User: A loop leucine, with arginines and lysines close by, lies at the centre of a site on the RQC P-site tRNA stabilizing factor from unclassified Nitrospirota.

The target is: MRLDLFLKTARLVKRRVVAQSLCEAGRVLVNGREARSSREIRTGDRIAVHYAARTVDIEVLIVPERPGRMNSPDLYRVLSETRVSGGEEPWKRSPS

The starting nanobody is: QVQLQESGGGLVQAGGSLRLSCAASGSTSDLNVMGWYRQAPGKEREFVAGINWDGDTNYADSVKGRFTISRDNDTVYLQMNSLKPEDTAVYYCAAAIFGFVDSAASMDYWGQGTQVTVSS

Here is the predicted structure of the unmutated complex.
């Protein structure tokens, strides 16, 4: 399964083109290397996504043979999630 | 660039109901996850409920069976029934383009918050 389709199938993005744009911007790593949206994903692959103020790192557990409505949390395991510290507390943003 | 606007907060007696609304505006076509968080005085912000573009939902254990999240395009609702004084908090709408419905963790966009007060 292509990387872009996997990210959509896992429901980490709404549309496949969002995954493609992330890959083109160099924001998606597979096993520590920048990956094209066409990269074939296999069980055990480690995917890192650098999005906005976040980095999310997952391990692929299941690669379905066809895209479908599967239990999305069963397809991967979250290894880590890193956030920009000052941005997570809305009351500190002085939105007045 | 996404802006979130909450409405529907207020004062209600225990056992009552409220319906919160959150309208997203701006570049909303790629929004995946929307949800609700709350923060009571002296407590950390906590996840309440989330919904993705495909209609999958997740709820905090403390609100299961009482709260219902729903979505109509770029507007998300939280129907809060059987309210308790412990539900008193500022409720924040949140949204993300990349994210998890089953995670409390990472939202990209936040509303200003709406106060919900449940009296005994």

How do they meet?

Model: That leucine is target L12, with each chain numbered sequentially, not by an antibody scheme. The binder's CDR3 sets F98 and F100 against it, while binder aspartates pair with surrounding arginines. Every structure and effect on binding here is computed, not measured.

User: What does L31->T + N52->D do to the binder?

Model: L31 in CDR1 only grazes target K14, as N52 in CDR2 does target R11. The pair is predicted to be very harmful, leaving no reliable pose. Such faint contacts don't explain the loss.

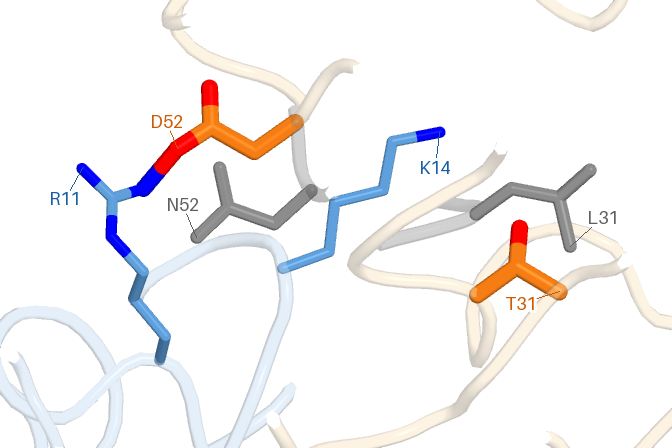
L31->T + N52->D near target R11 and K14, with old side chains gray, new ones orange and target residues blue. The close-ups each come from a single predicted structure, whose polar contacts are dashed; the text counts only contacts that most of the models share.

User: And L31->V alone, at that light contact with target K14?

Model: It is predicted to be harmless, with no real gain, so the starting design remains the current lead. Valine brushes K14 too, suggesting that leucine's extra length is dispensable.

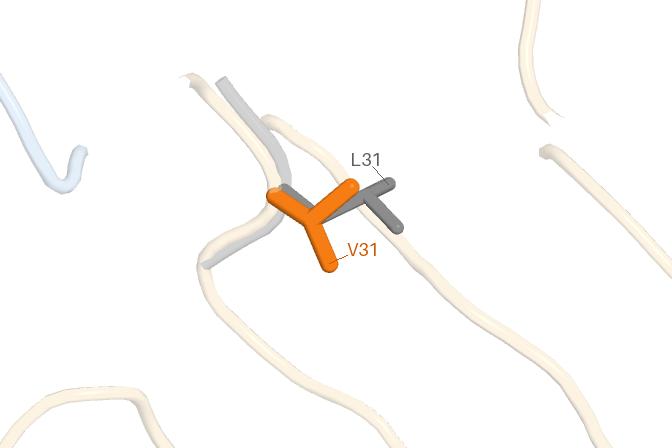
L31->V, with no target residue close enough to draw.

User: I97 in CDR3 rests against target Y51. What about I97->V?

Model: This candidate is predicted to be harmless, but is not kept. Valine still reaches Y51, so a smaller branched hydrophobic group seems sufficient.

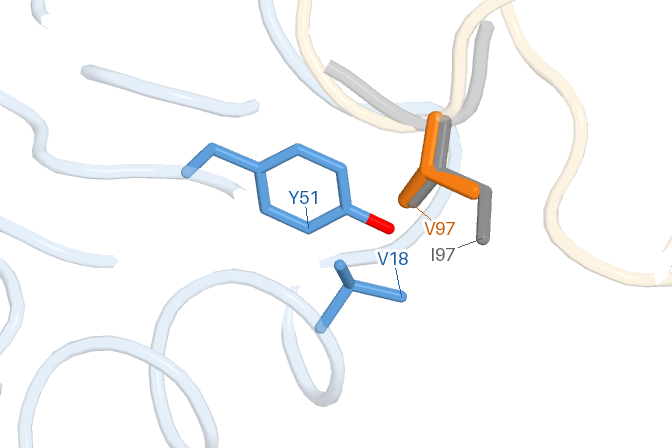
I97->V with target V18 and Y51.

User: What happens with F98->E?

Model: Binder F98 nestles among target L12, V49, Y51 and V56, and its backbone hydrogen-bonds to R54. The mutation is predicted to be severely harmful, and no dependable pose emerges. Burying a carboxylate in this hydrophobic patch probably costs hydration while sacrificing the ring's packing.

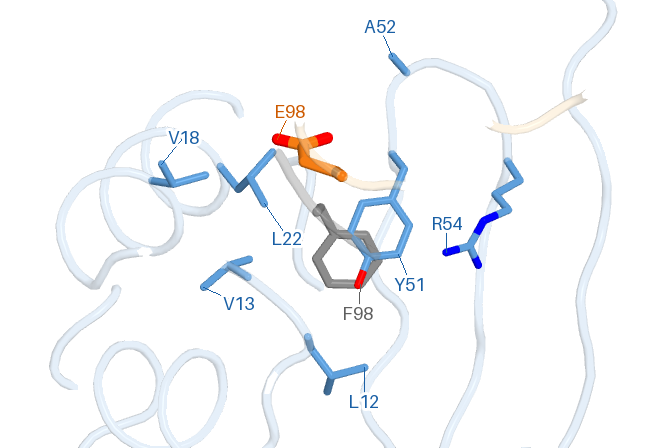
F98->E amid target L12, V13, Y51 and R54.

User: How does D54->N + S103->D fare?

Model: D54 in CDR2 forms salt bridges with target R11 and R69, while S103 in CDR3 skims target E81. Together the mutations are predicted to be very harmful, leaving the binder's placement uncertain. Lost attraction to the arginines or repulsion from E81 could be responsible.

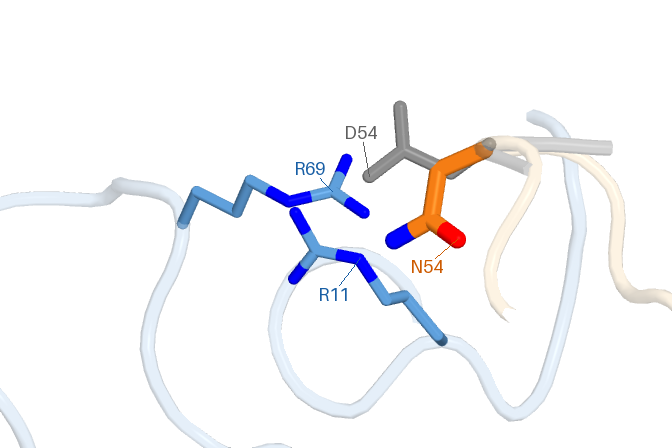
D54->N laid onto the earlier pose, beside target R11 and R69.

User: D30 in CDR1 pairs with target R15 and leans on V18. What about D30->S?

Model: That alone is predicted to be strongly harmful, with no trustworthy pose. Serine is short and neutral, so the missing salt bridge is the likely cause.

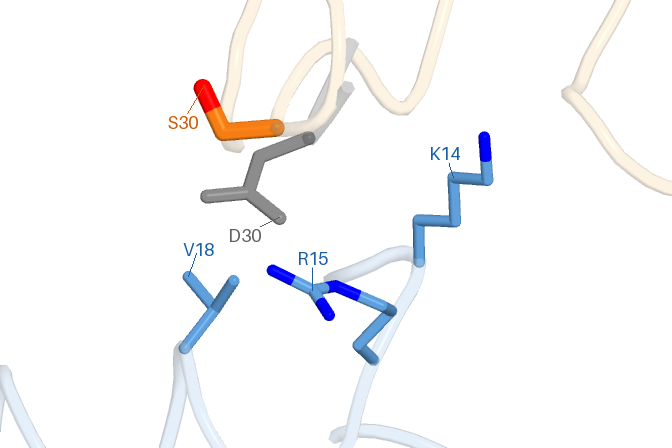
D30->S laid onto the earlier pose, with target K14, R15 and V18.

User: What does D54->E + D108->N do?

Model: Binder D54 bridges target R11 and R69, and D108 in CDR3 pairs with target R54 while touching Y51. This candidate is predicted to be very harmful. E54 still touches R11 and N108 still touches Y51, but their salt bridges vanish. New contacts, from binder N32 to target K14 and from binder A105's backbone to target R54, apparently cannot compensate. Charge placement may matter as well as sign, though neither mutation is isolated.

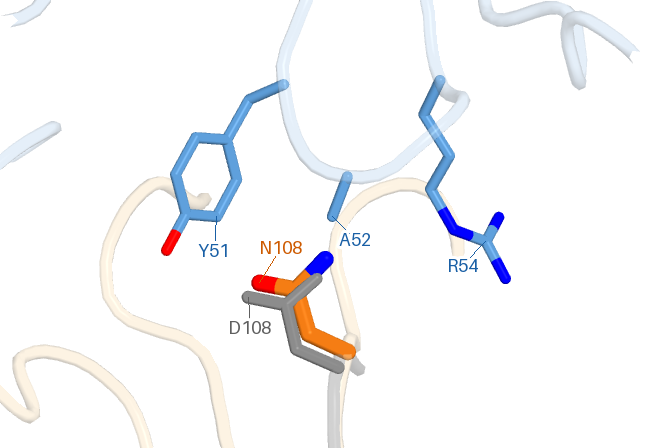
D108->N with target Y51, A52 and R54.

User: And D54->N + G99->T?

Model: Besides D54's arginine pairing, this involves the main-chain hydrogen bond between G99 in CDR3 and target L12. The combination is predicted to be highly harmful and yields no settled pose. Threonine may crowd that close backbone approach, but the lost charge could also explain it.

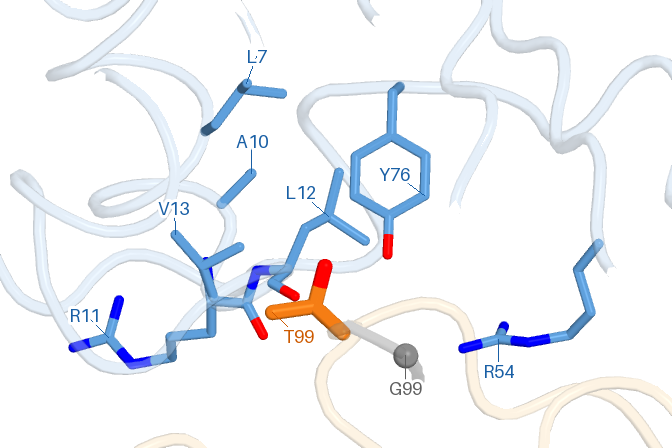
G99->T laid onto the earlier pose, near target R11, L12, V13 and Y76.

User: M107 in CDR3 has no lasting target contact. What about M107->Y?

Model: It is predicted to be helpful, and this candidate becomes the current lead. Tyrosine makes no consistent contact either, so contacts don't explain the gain. It might support the loop's shape.

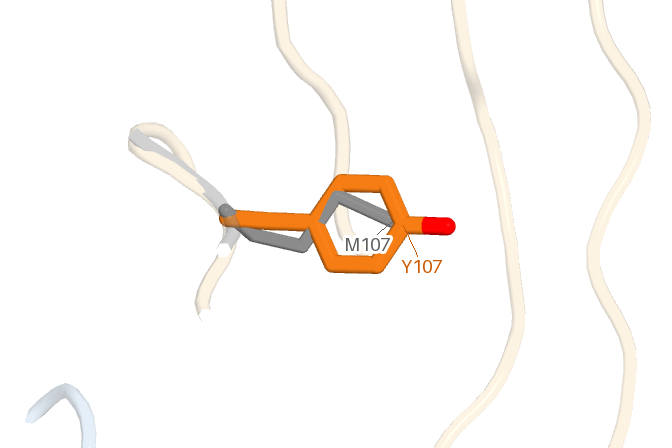
M107->Y, with no target residue within drawing range.

User: From there, what does N52->A + Y107->D do?

Model: Binder N52 grazes target R11, and Y107 has no regular partner. The pair is predicted to be very harmful. The binder shifts, A52 loses touch with R11, D107 only skims target R54 and R83, and binder F100 leaves target V56. The disturbed hydrophobic packing may account for the decline.

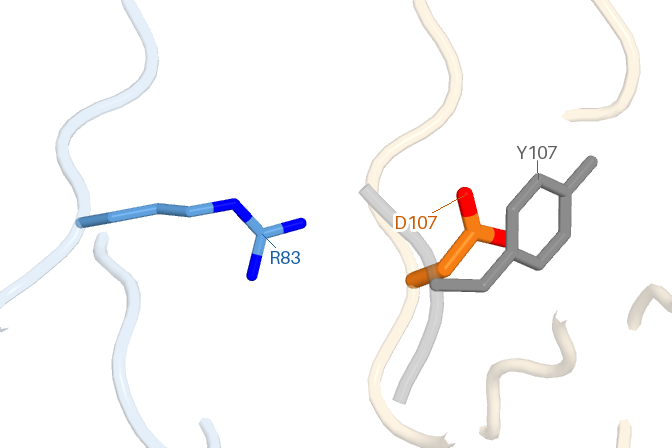
Y107->D beside target R83.

User: How about D30->V + F98->I?

Model: Binder D30 pairs with target R15, and F98 fills the hydrophobic patch, which now includes target V13. Replacing both is predicted to be severely harmful, with no credible pose. Valine cannot form the salt bridge, and isoleucine may cover the patch less well than a ring, but their effects cannot be separated.

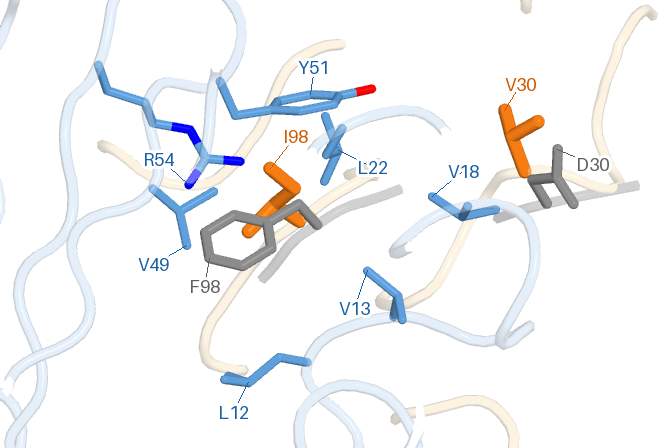
D30->V + F98->I laid onto the earlier pose, with target L12, V18, V49 and Y51.

User: What comes of N32->P + D54->N?

Model: N32 in CDR1 hydrogen-bonds to the target backbone at R11 and L12 and touches V13, while binder D54 now pairs only with R11. These mutations are predicted to be very harmful, and the pose is unresolved. Proline cannot donate hydrogen bonds and asparagine lacks the charge, so either may loosen the hold on this target loop.

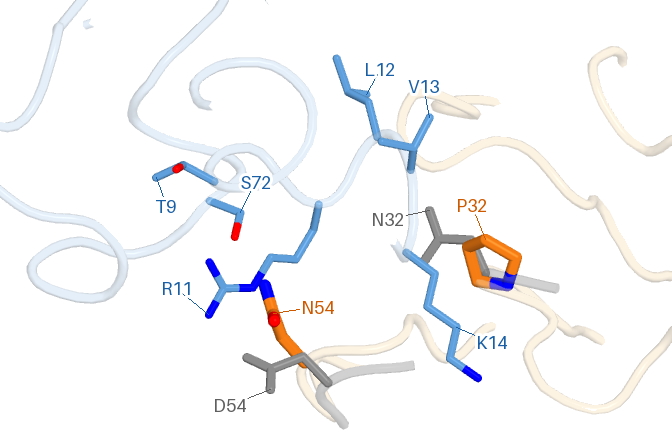
N32->P + D54->N laid onto the earlier pose, along target R11, L12, V13 and K14.

User: And D56->L + F100->W?

Model: D56 in CDR2 now just brushes target R11 and S72, while binder F100 lies against target L12, V56, Y76 and V78. The candidate is predicted to be harmless, and the current lead stays. L56 meets target P73, and W100 keeps V56 and V78 but loses L12 and Y76. Framework Q39 and W110 gain target W91 and P90 respectively, while binder D54 loses its packing against R11. Gains and losses plausibly cancel.

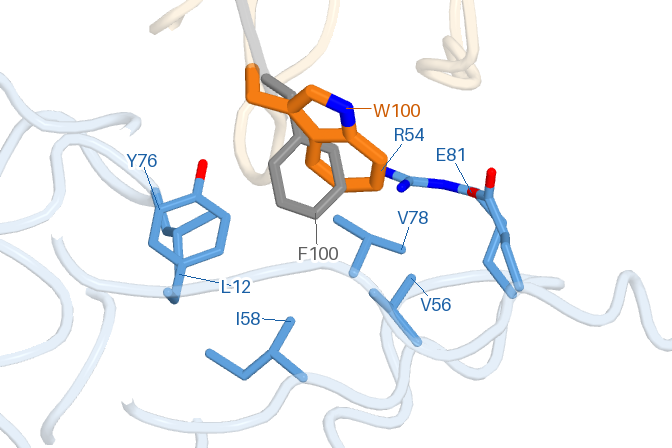
F100->W among target L12, V56, Y76 and V78.

User: What about S29->R + A96->N?

Model: S29 in CDR1 hydrogen-bonds through its backbone to target K14, and A96 in CDR3 hardly reaches target R54. This pair is predicted to be strongly harmful. The backbone bond survives and N96 meets target Y51, but R29 sits near target R15, making charge repulsion a plausible contributor.

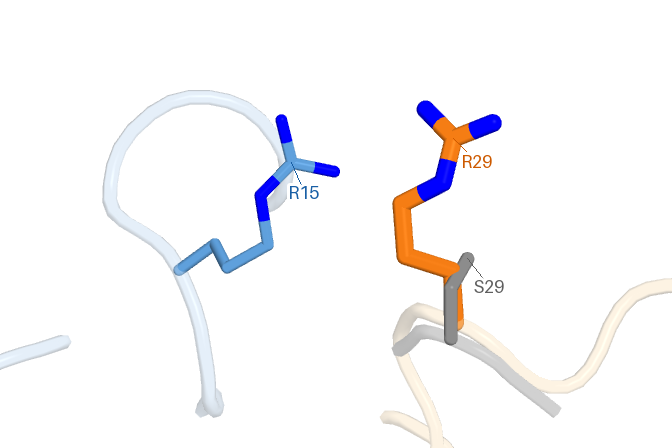
S29->R beside target R15.

User: Binder V101 and Y107 both lack stable target contacts. How does V101->F + Y107->M fare?

Model: It is predicted to be harmful. F101 finds no steady partner, although M107's backbone bonds to target R83. Undoing the earlier tyrosine gain fits the result, but F101 may contribute.

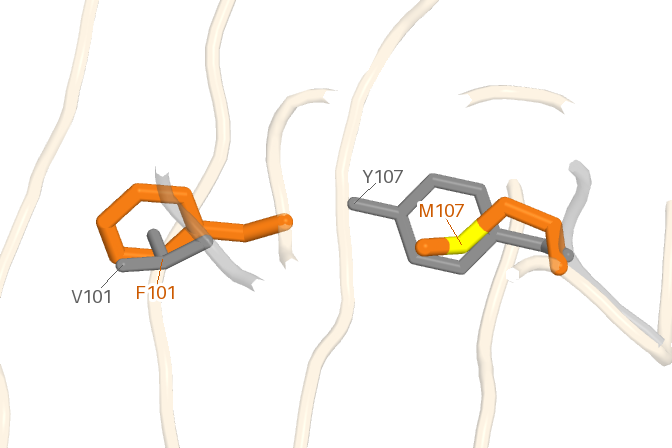
V101->F + Y107->M, with no target residue near enough to show.

User: And V33->I + A104->E?

Model: Neither V33 in CDR1 nor A104 in CDR3 holds a target contact. Together the mutations are predicted to be helpful, and both join the current lead. The new side chains also lack steady contacts, but binder W53 gains target K8 and binder S106's backbone bonds to target E81, while binder D108 leaves target Y51. The benefit may be indirect, through loop adjustment or added negative charge near a basic surface, and neither mutation can be credited alone.

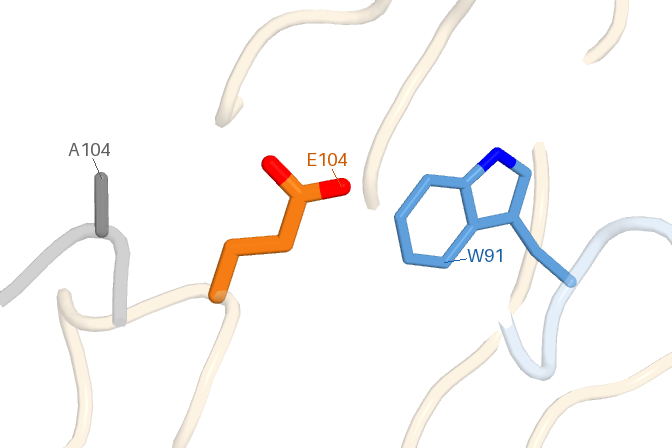
A104->E near target W91, with the old binder laid onto the new pose.

User: Which design is best overall?

Model: The one carrying V33->I + A104->E + M107->Y, which is predicted to be far better than the start and has a confidently modelled interface.

Its sequence is: QVQLQESGGGLVQAGGSLRLSCAASGSTSDLNIMGWYRQAPGKEREFVAGINWDGDTNYADSVKGRFTISRDNDTVYLQMNSLKPEDTAVYYCAAAIFGFVDSEASYDYWGQGTQVTVSS

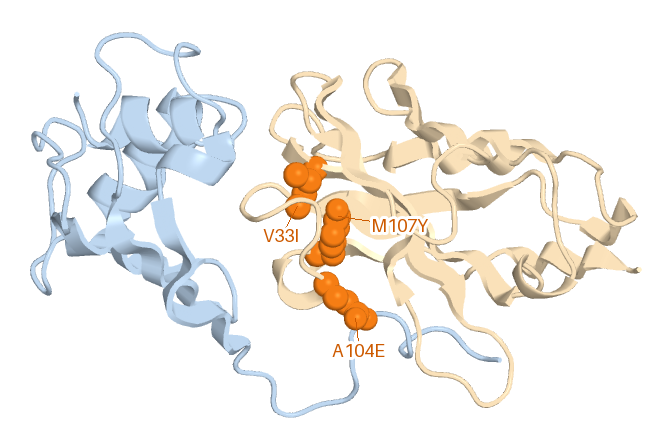
The whole final complex, with the target pale blue, the binder pale orange and side chains that differ from the start as orange spheres.

User: What does this target want from a binder?

Model: The predictions favor a hydrophobic centre ringed by acids. Binder F98 and F100 put aromatic rings around target L12, while N32 and G99 hydrogen-bond to that loop's backbone. Binder D30 pairs with target R15, D54 with R11, and D108 with R54 and R83. The evidence is clearest for F98 and D30, since the others change only alongside further mutations.

Valine is tolerated at binder positions 31 and 97, as is W100 together with L56. Y107, and I33 with E104, are favored despite lacking steady side-chain contacts. The predictions argue against putting charge in the hydrophobic patch, neutralizing the paired aspartates and, more tentatively, placing a positive side chain beside target R15.